# Minibinder variants against a ricin B lectin domain-containing protein

The target was a ricin B lectin domain-containing protein from Micromonosporaceae.

Target sequence: MLRRLLAVIVAGLAVTVPMGREEAAAATVTGPFEIVFAHSGKCLDVAGATPLNVQLTQYTCTGAYNTHWYLDWSADRSYFLIRNRATSQCVNVSGNRYLNGQPIIQWPCNAAYNNERFKSMPAPNGYLYIETWLAPNKVVHQQGNQTHTNNAPVTLWDKGANNRNTQVTFIQR

Starting binder sequence: MAFDAYMSEAALDNMTEEEALKSLRVYIEAQKKKGGSQSEEEIKADFATLVKARGWDAEEMLAKL

Modelled complex:
């Protein structure tokens, strides 16, 4: 019940959703978005739109589909998967290890994989952290707070109020 | 709701009204500067719907924007 969800408001959902599937129809896809790092103004990127399971980078926001991401929300909206528009693969904490410096890669999307589940958390000045669902305070981060170059790697790191390379905003495309 | 990318009801559980409003300002500004597909009016309507669901006063909040 409860959710009483004012979920009504999420509303674009039409129908009487069959019970027994908790808000499955409310499990929605949003986007596509560019995900923009606050320190550099560059976008989360799959280099060259490769289909391989590679580490993600930042790159100038070109409008190309490999810098665009859908969010696939869980039914209760507690987390989302972050799916690349060009490759259909998801942001993934490599090795399912939640350590500073762990590569952030793309990998086949699977909602059962805890290391593909993320949530938005408030960062200073209206920016957001993309925090892992399982490990609090670990976020998608561009390695190097003063690194503004293309192709620079994206890793997992502790969130930081003074580290704008741990903070993002979204642009709907 | 197209605005849900970073401002869902679950995300608001972790924010104050002030934090949510600041995030709305950043999002609107980024759309304008980078040519995002949503109008400011659409974004505000989505925000109002979301914060009302949480029991916040959307009209009062948007007046501070």
């Amino acid at each position: 019940m409860l959710r009483r969800l004012l979920a009504v408001i999420v509303a674009g959902l039409a129908v009487t959703v069959p019970m027994g599937r908790e808000e499955a129809a409310a499990a929605t896809v949003t986007g596509p978005f560019e995900i923009v790092f606050a320190h550099s103004g560059k976008c989360l990127d799959v280099a060259g739109a490769t289909p391989l399971n590679v580490q993600l980078t930042q790159y100038t926001c070109t409008g190309a589909y490999n810098t665009h991401w859908y969010l696939d929300w869980s039914a209760d909206r507690s987390y989302f998967l972050i799916r690349n528009r060009a490759t259909s693969q998801c942001v993934n904490v490599s090795g399912n290890r939640y350590l500073n410096g762990q590569p952030i890669i793309q990998w086949p999307c699977n909602a059962a994989y805890n290391n593909e589940r993320f949530k938005s958390m408030p960062a200073p000045n209206g920016y957001l952290y993309i925090e892992t669902w399982l490990a609090p305070n670990k976020v998608v981060h561009q390695q190097g707070n003063q690194t503004h170059t293309n192709n620079a790697p994206v890793t997992l790191w502790d969130k930081g109020a003074n580290n704008r390379n741990t903070q993002v905003t979204f642009i709907q495309r | 709701m197209a605005f849900d990318a970073y401002m869902s009801e679950a995300a608001l559980d972790n924010m104050t009204e002030e934090e949510a409003l600041k995030s709305l300002r950043v999002y609107i500004e980024a759309q304008k500067k980078k040519g995002g597909s949503q109008s400011e009016e659409e974004i505000k309507a989505d925000f109002a719907t979301l914060v009302k669901a949480r029991g916040w006063d959307a009209e009062e909040m948007l007046a501070k924007l």

All structures and binding effects here were predicted by computation, and none was measured.

## Trial 1: E9K

The E9K variant, modelled with the target, seemed a much weaker binder than the starting design, which remained the running best. E9, in the binder's first helix, had made no steady target contact. The charge-reversed variant could not be placed reliably on the target, so contacts did not explain the drop.

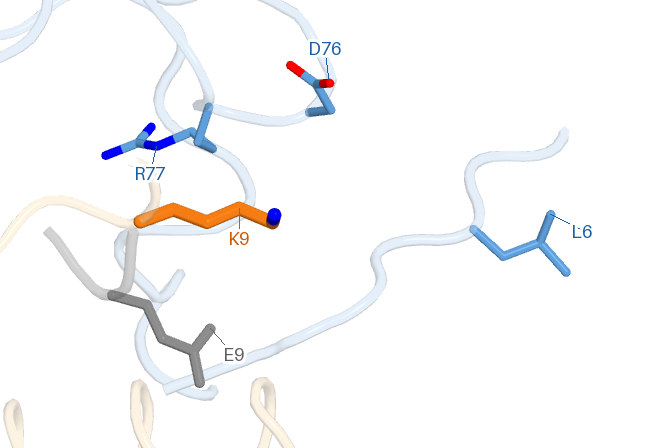
E9K with target L6, D76 and R77; close-ups show the old side chain in gray, the new one in orange and target residues in blue. In every panel, a dashed line is a polar contact in that particular model; the description keeps to bonds found in a majority of the models.

## Trial 2: A10G and G36H

Carrying A10G and G36H, the predicted complex appeared far less stable than the running best. Binder A10 had lacked steady contacts, and loop residue G36 had only grazed target I171, Q172 and R173. No dependable pose emerged. Adding glycine may have loosened the first helix, or removing it may have strained the loop.

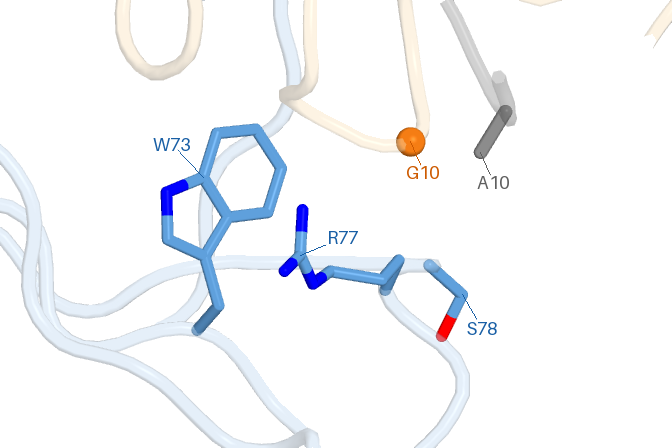
A10G overlaid on the earlier pose, with target W73, R77 and S78.

## Trial 3: M1H, E9R and E19D

The M1H, E9R and E19D variant was predicted to bind far more tightly and became the running best. Unlike E9, binder R9 formed a salt bridge with target D76 and lay against target R77, bonding to it backbone to backbone. Binder D4 also gained a backbone hydrogen bond to that arginine. Neither H1 nor D19 in the binder touched the target steadily, so R9 was the likeliest contributor, though it was not tested alone.

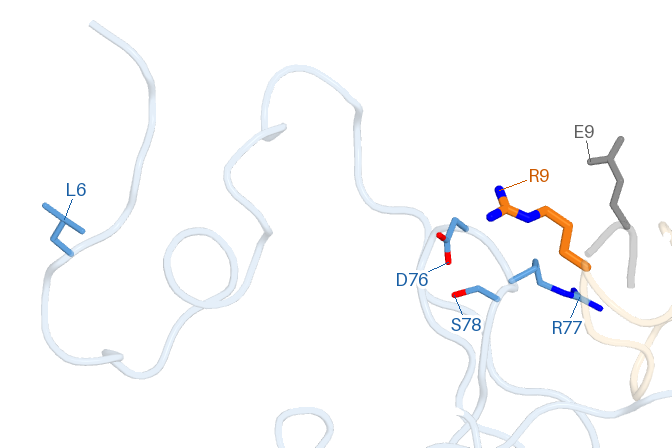
E9R with target D76, R77 and S78.

## Trial 4: S8V

Relative to the running best, S8V made a poorer predicted binder and was dropped. In the binder's N-terminal loop, S8 had rested against target W73 and K119 and hydrogen-bonded to target S120 through both backbone and side chain. Valine kept none of this, and binder D4, A5 and Y6 also lost contacts. The serine hydroxyl probably helped pin the loop to the target strand.

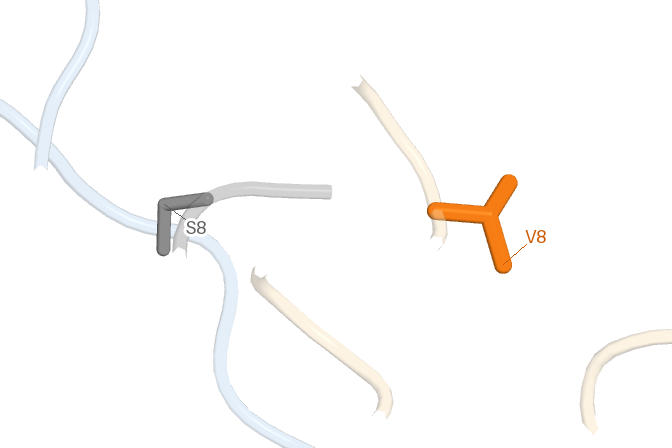
S8V, with the old binder overlaid on the new pose and no target residue near enough to draw.

## Trial 5: Y6K and S23M

Applied to the running best, Y6K and S23M strongly disfavored predicted binding. Binder Y6 had nestled against hydrophobic target residues F33, L128 and F170, while S23, in the binder's second helix, had hydrogen-bonded to the backbone of target G126. The variant's placement was uncertain. Lysine plausibly suited the nonpolar patch poorly, but the bulkier methionine may also have interfered.

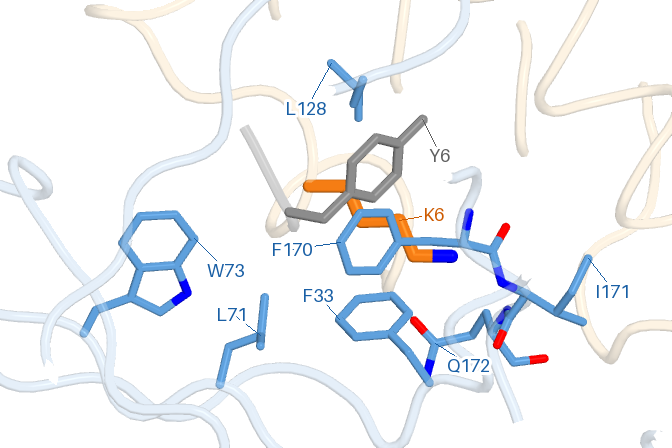
Y6K overlaid on the earlier pose, with target F33, L128 and F170.

## Trial 6: Q31L

Carrying Q31L, the design was predicted to be a much weaker binder than the running best. From the binder's second helix, Q31 had hydrogen-bonded to the backbone of target F170 and Q172 and leaned on target I171. The leucine variant had no reliable binding mode, probably because a nonpolar side chain cannot satisfy those backbone groups.

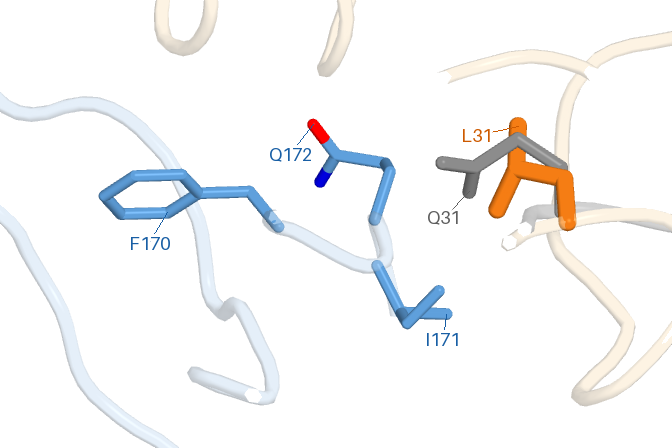
Q31L overlaid on the earlier pose, with target F170, I171 and Q172.

## Trial 7: S8E, S23R and S37Q

The S8E, S23R and S37Q variant seemed a far weaker binder than the running best when modelled. These binder serines had hydrogen-bonded to the target backbone at S120, G126 and Q172, respectively. No convincing pose remained. Longer side chains may not have fitted such close approaches, though no single mutation could be blamed.

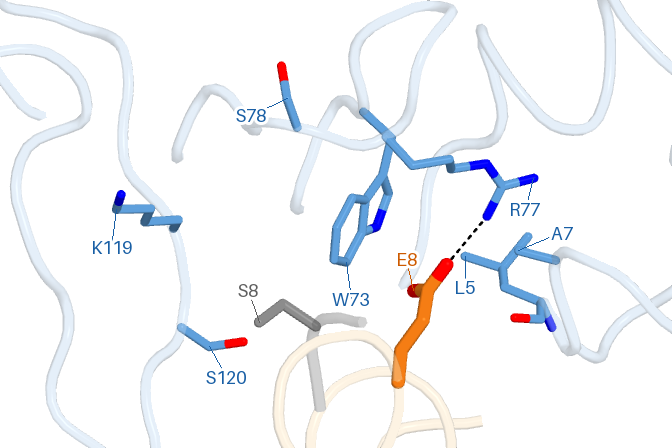
S8E with target W73, R77, K119 and S120.

## Trial 8: K34H

With K34H, the computed complex appeared more stable, and this variant became the running best. In the binder's second helix, K34 had hydrogen-bonded to the backbone of target G41. Histidine exchanged that bond for packing against target C61, retaining contact with target I171 and a backbone hydrogen bond to target R173. Its compact ring may have fitted this surface better. Binder N14 and V26 also gained contacts with target P122 and T169, respectively.

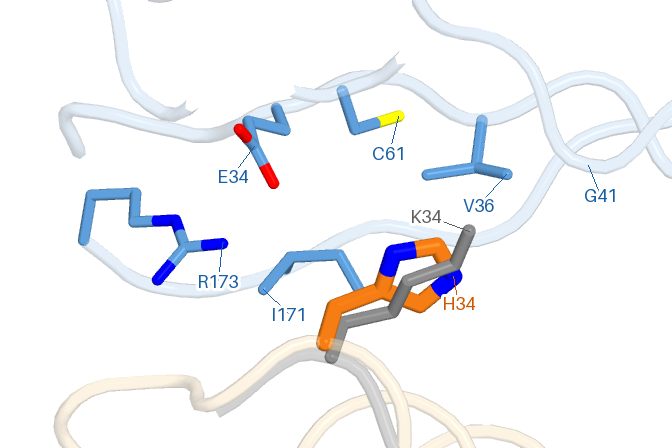
K34H with target G41, C61, I171 and R173.

## Trial 9: Q31N and H34R

The Q31N and H34R variant was predicted to bind far less tightly than the running best. Binder N31 preserved the glutamine's contacts, while R34 behaved like the earlier lysine, reaching the backbone of target G41 and leaving target C61. Losing the ring's packing may have hurt, or the shorter amide may have strained the fit.

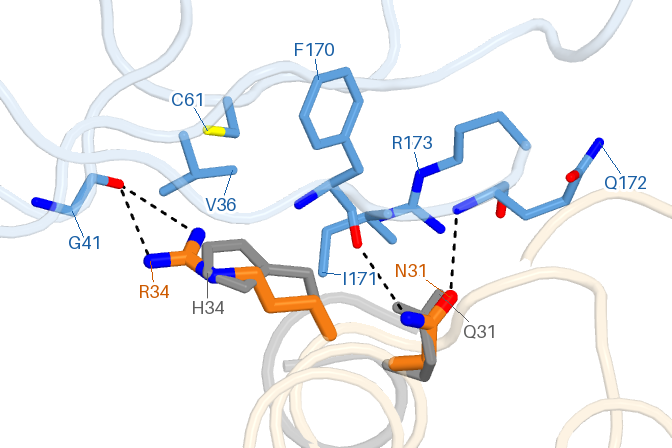
H34R and Q31N with target G41, C61, F170, I171 and Q172.

## Trial 10: M7S and A10L

Relative to the running best, M7S and A10L made a far poorer binder in the prediction. Both original residues had only brushed the target. Binder S7 made no lasting contact, while L10 settled against target S78 and K119. Binder S8 lost its packing on that lysine, and binder A5 and Y6 lost backbone hydrogen bonds, suggesting that the mutations had displaced the N-terminal loop.

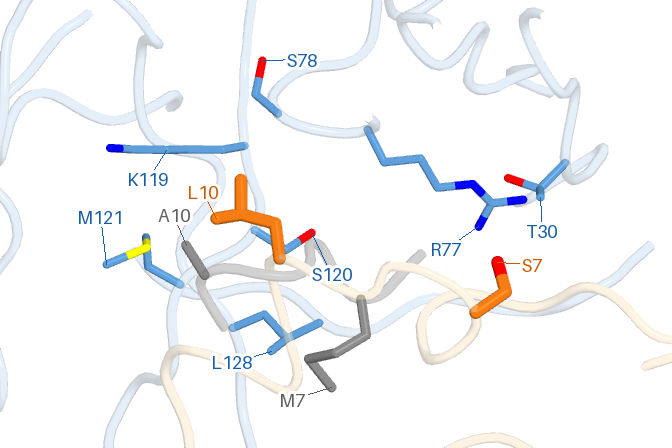
A10L and M7S with target S78, K119, S120 and M121.

## Trial 11: S8T and H34R

Applied to the running best, S8T and H34R were computed to disfavor binding heavily. Binder T8 touched only target W73, losing the serine's contacts with target K119 and S120. Binder R34 again traded target C61 for G41. H34R had now featured in two large drops, which cast suspicion on it without isolating it.

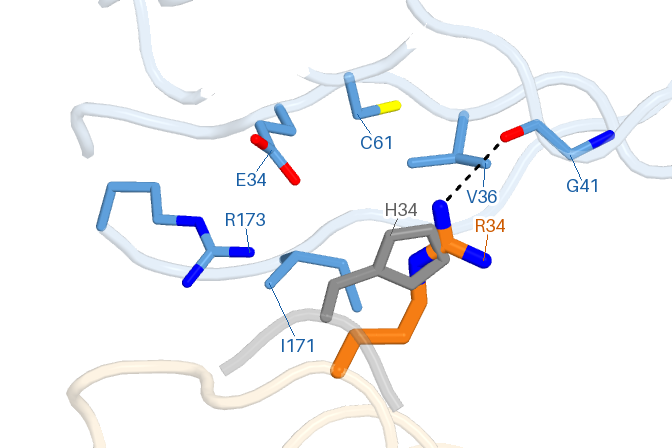
H34R with target G41, C61, I171 and R173.

## Trial 12: H1M and R9K

Carrying H1M and R9K, the design was a stronger predicted binder and became the running best. Where binder H1 had lacked a steady partner, M1 lay against target F33 and Q172, plausibly extending the nonpolar contact. Binder R9 had by now only skimmed target R77, whereas K9 packed against it and formed a backbone-to-backbone hydrogen bond. Either mutation could have helped. Lysine here had fared badly in trial 1, so its effect apparently depended on the rest of the binder.

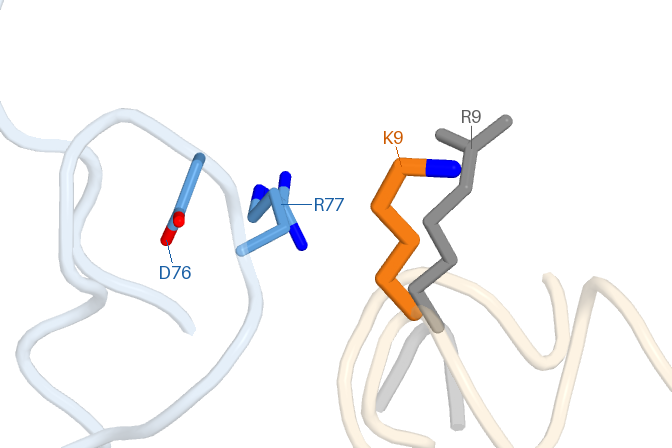
R9K with target D76 and R77.

## Trial 13: S8K and A11I

The modelled S8K and A11I variant seemed a much weaker binder than the running best. Binder K8 lost the hydrogen bonds to target S120 and brought positive charge near target R77, from which binder D4 and K9 detached, possibly through repulsion. In the first helix, binder I11 lost the alanine's contact with target P122.

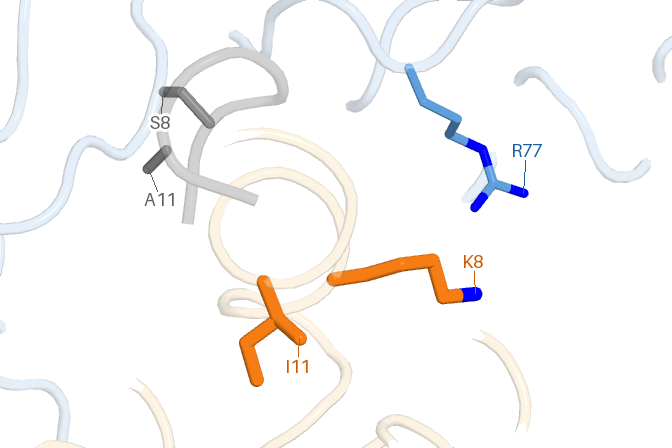
S8K and A11I with target R77, the old binder overlaid on the new pose.

## Trial 14: D4S and S8T

Carrying D4S and S8T, the predicted complex appeared about as stable as the running best, which was retained. Binder S4 kept the hydrogen bond to target R77, which used the binder's backbone. Binder T8 preserved the bonds to target S120 and added packing against target W73, S78 and F80. Threonine's hydroxyl could apparently stand in for serine's, although it had not done so in trial 11.

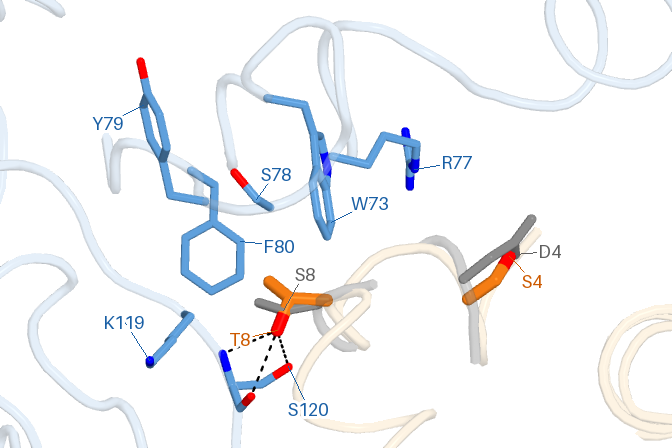
S8T and D4S with target W73, R77, F80 and S120.

## Trial 15: K22L, A30I and Q38R

The K22L, A30I and Q38R variant was expected to bind far less tightly than the running best. Binder L22 and R38 kept their respective target partners, N125 and Q172. In the second helix, binder I30 pressed against target T169 and I171, which alanine had scarcely reached. Packing by binder K9, A10 and A11 was lost or shifted, but the contacts did not clearly explain so large a drop.

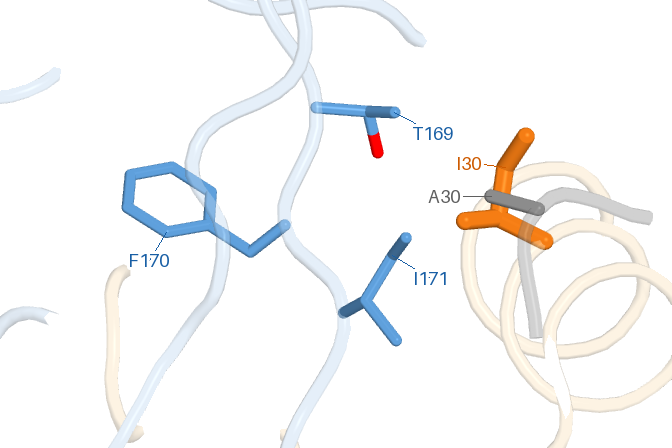
A30I with target T169, F170 and I171.

## Trial 16: M7R, A10E and Q38L

Relative to the running best, M7R, A10E and Q38L made a poorer predicted binder. Binder R7 swapped the methionine's packing against target L128 for a backbone hydrogen bond to target R77. Binder E10 added a salt bridge with target K119, and L38 stayed against target Q172. The lost nonpolar contact, together with a lost bond from binder Q31 to target F170, may have outweighed the gains.

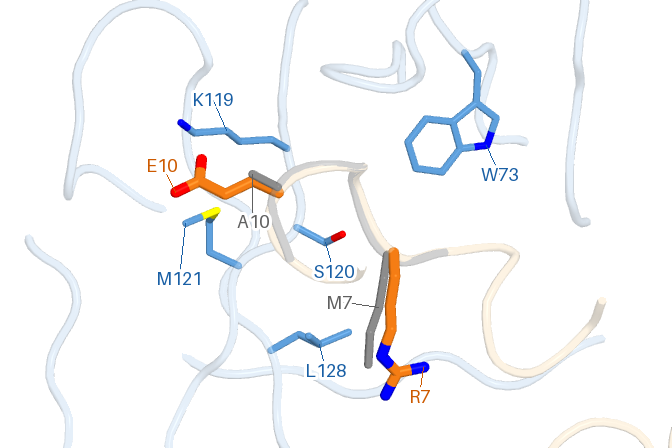
M7R and A10E with target K119, M121 and L128.

## The best design and what the predictions favored

The best design came from trial 12: MAFDAYMSKAALDNMTEEDALKSLRVYIEAQKKHGGSQSEEEIKADFATLVKARGWDAEEMLAKL

It differed from the start by E9K, E19D and K34H and was predicted to bind far better, with a confidently modelled interface.

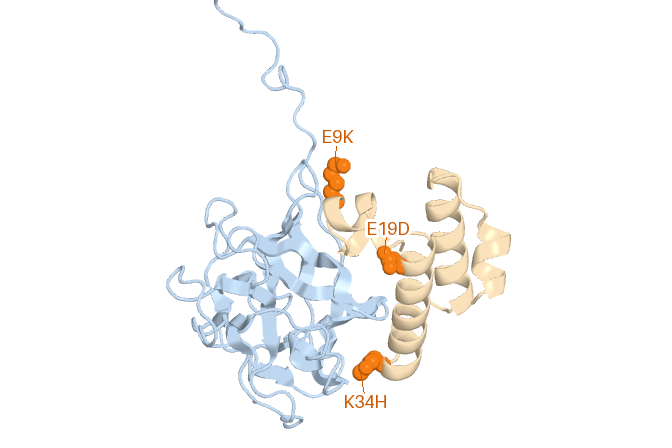
The final complex, with the target pale blue, the binder pale orange and side chains that differ from the start as orange spheres.

The predictions favored hydrogen bonds to the target's backbone, flanked by close packing. Near the binder's N-terminus, this meant a small hydroxyl side chain at position 8 facing target S120, aromatic Y6 on target F33, L128 and F170, and nonpolar M1 and M7 alongside. Lysine or arginine at binder position 9 could engage the target's D76–R77 loop, depending on context. Further along the binder, the predictions favored the Q31 amide against target F170 and Q172, the H34 ring against target C61 and I171, and small S37 beside target Q172.

The clearest changes to avoid were nonpolar replacements at binder positions 8 and 31. Charge at 6 or 8, arginine at 34 and larger side chains at 10, 11, 23, 30, 36 or 37 also accompanied weaker predicted binding, though each was tried only alongside other mutations.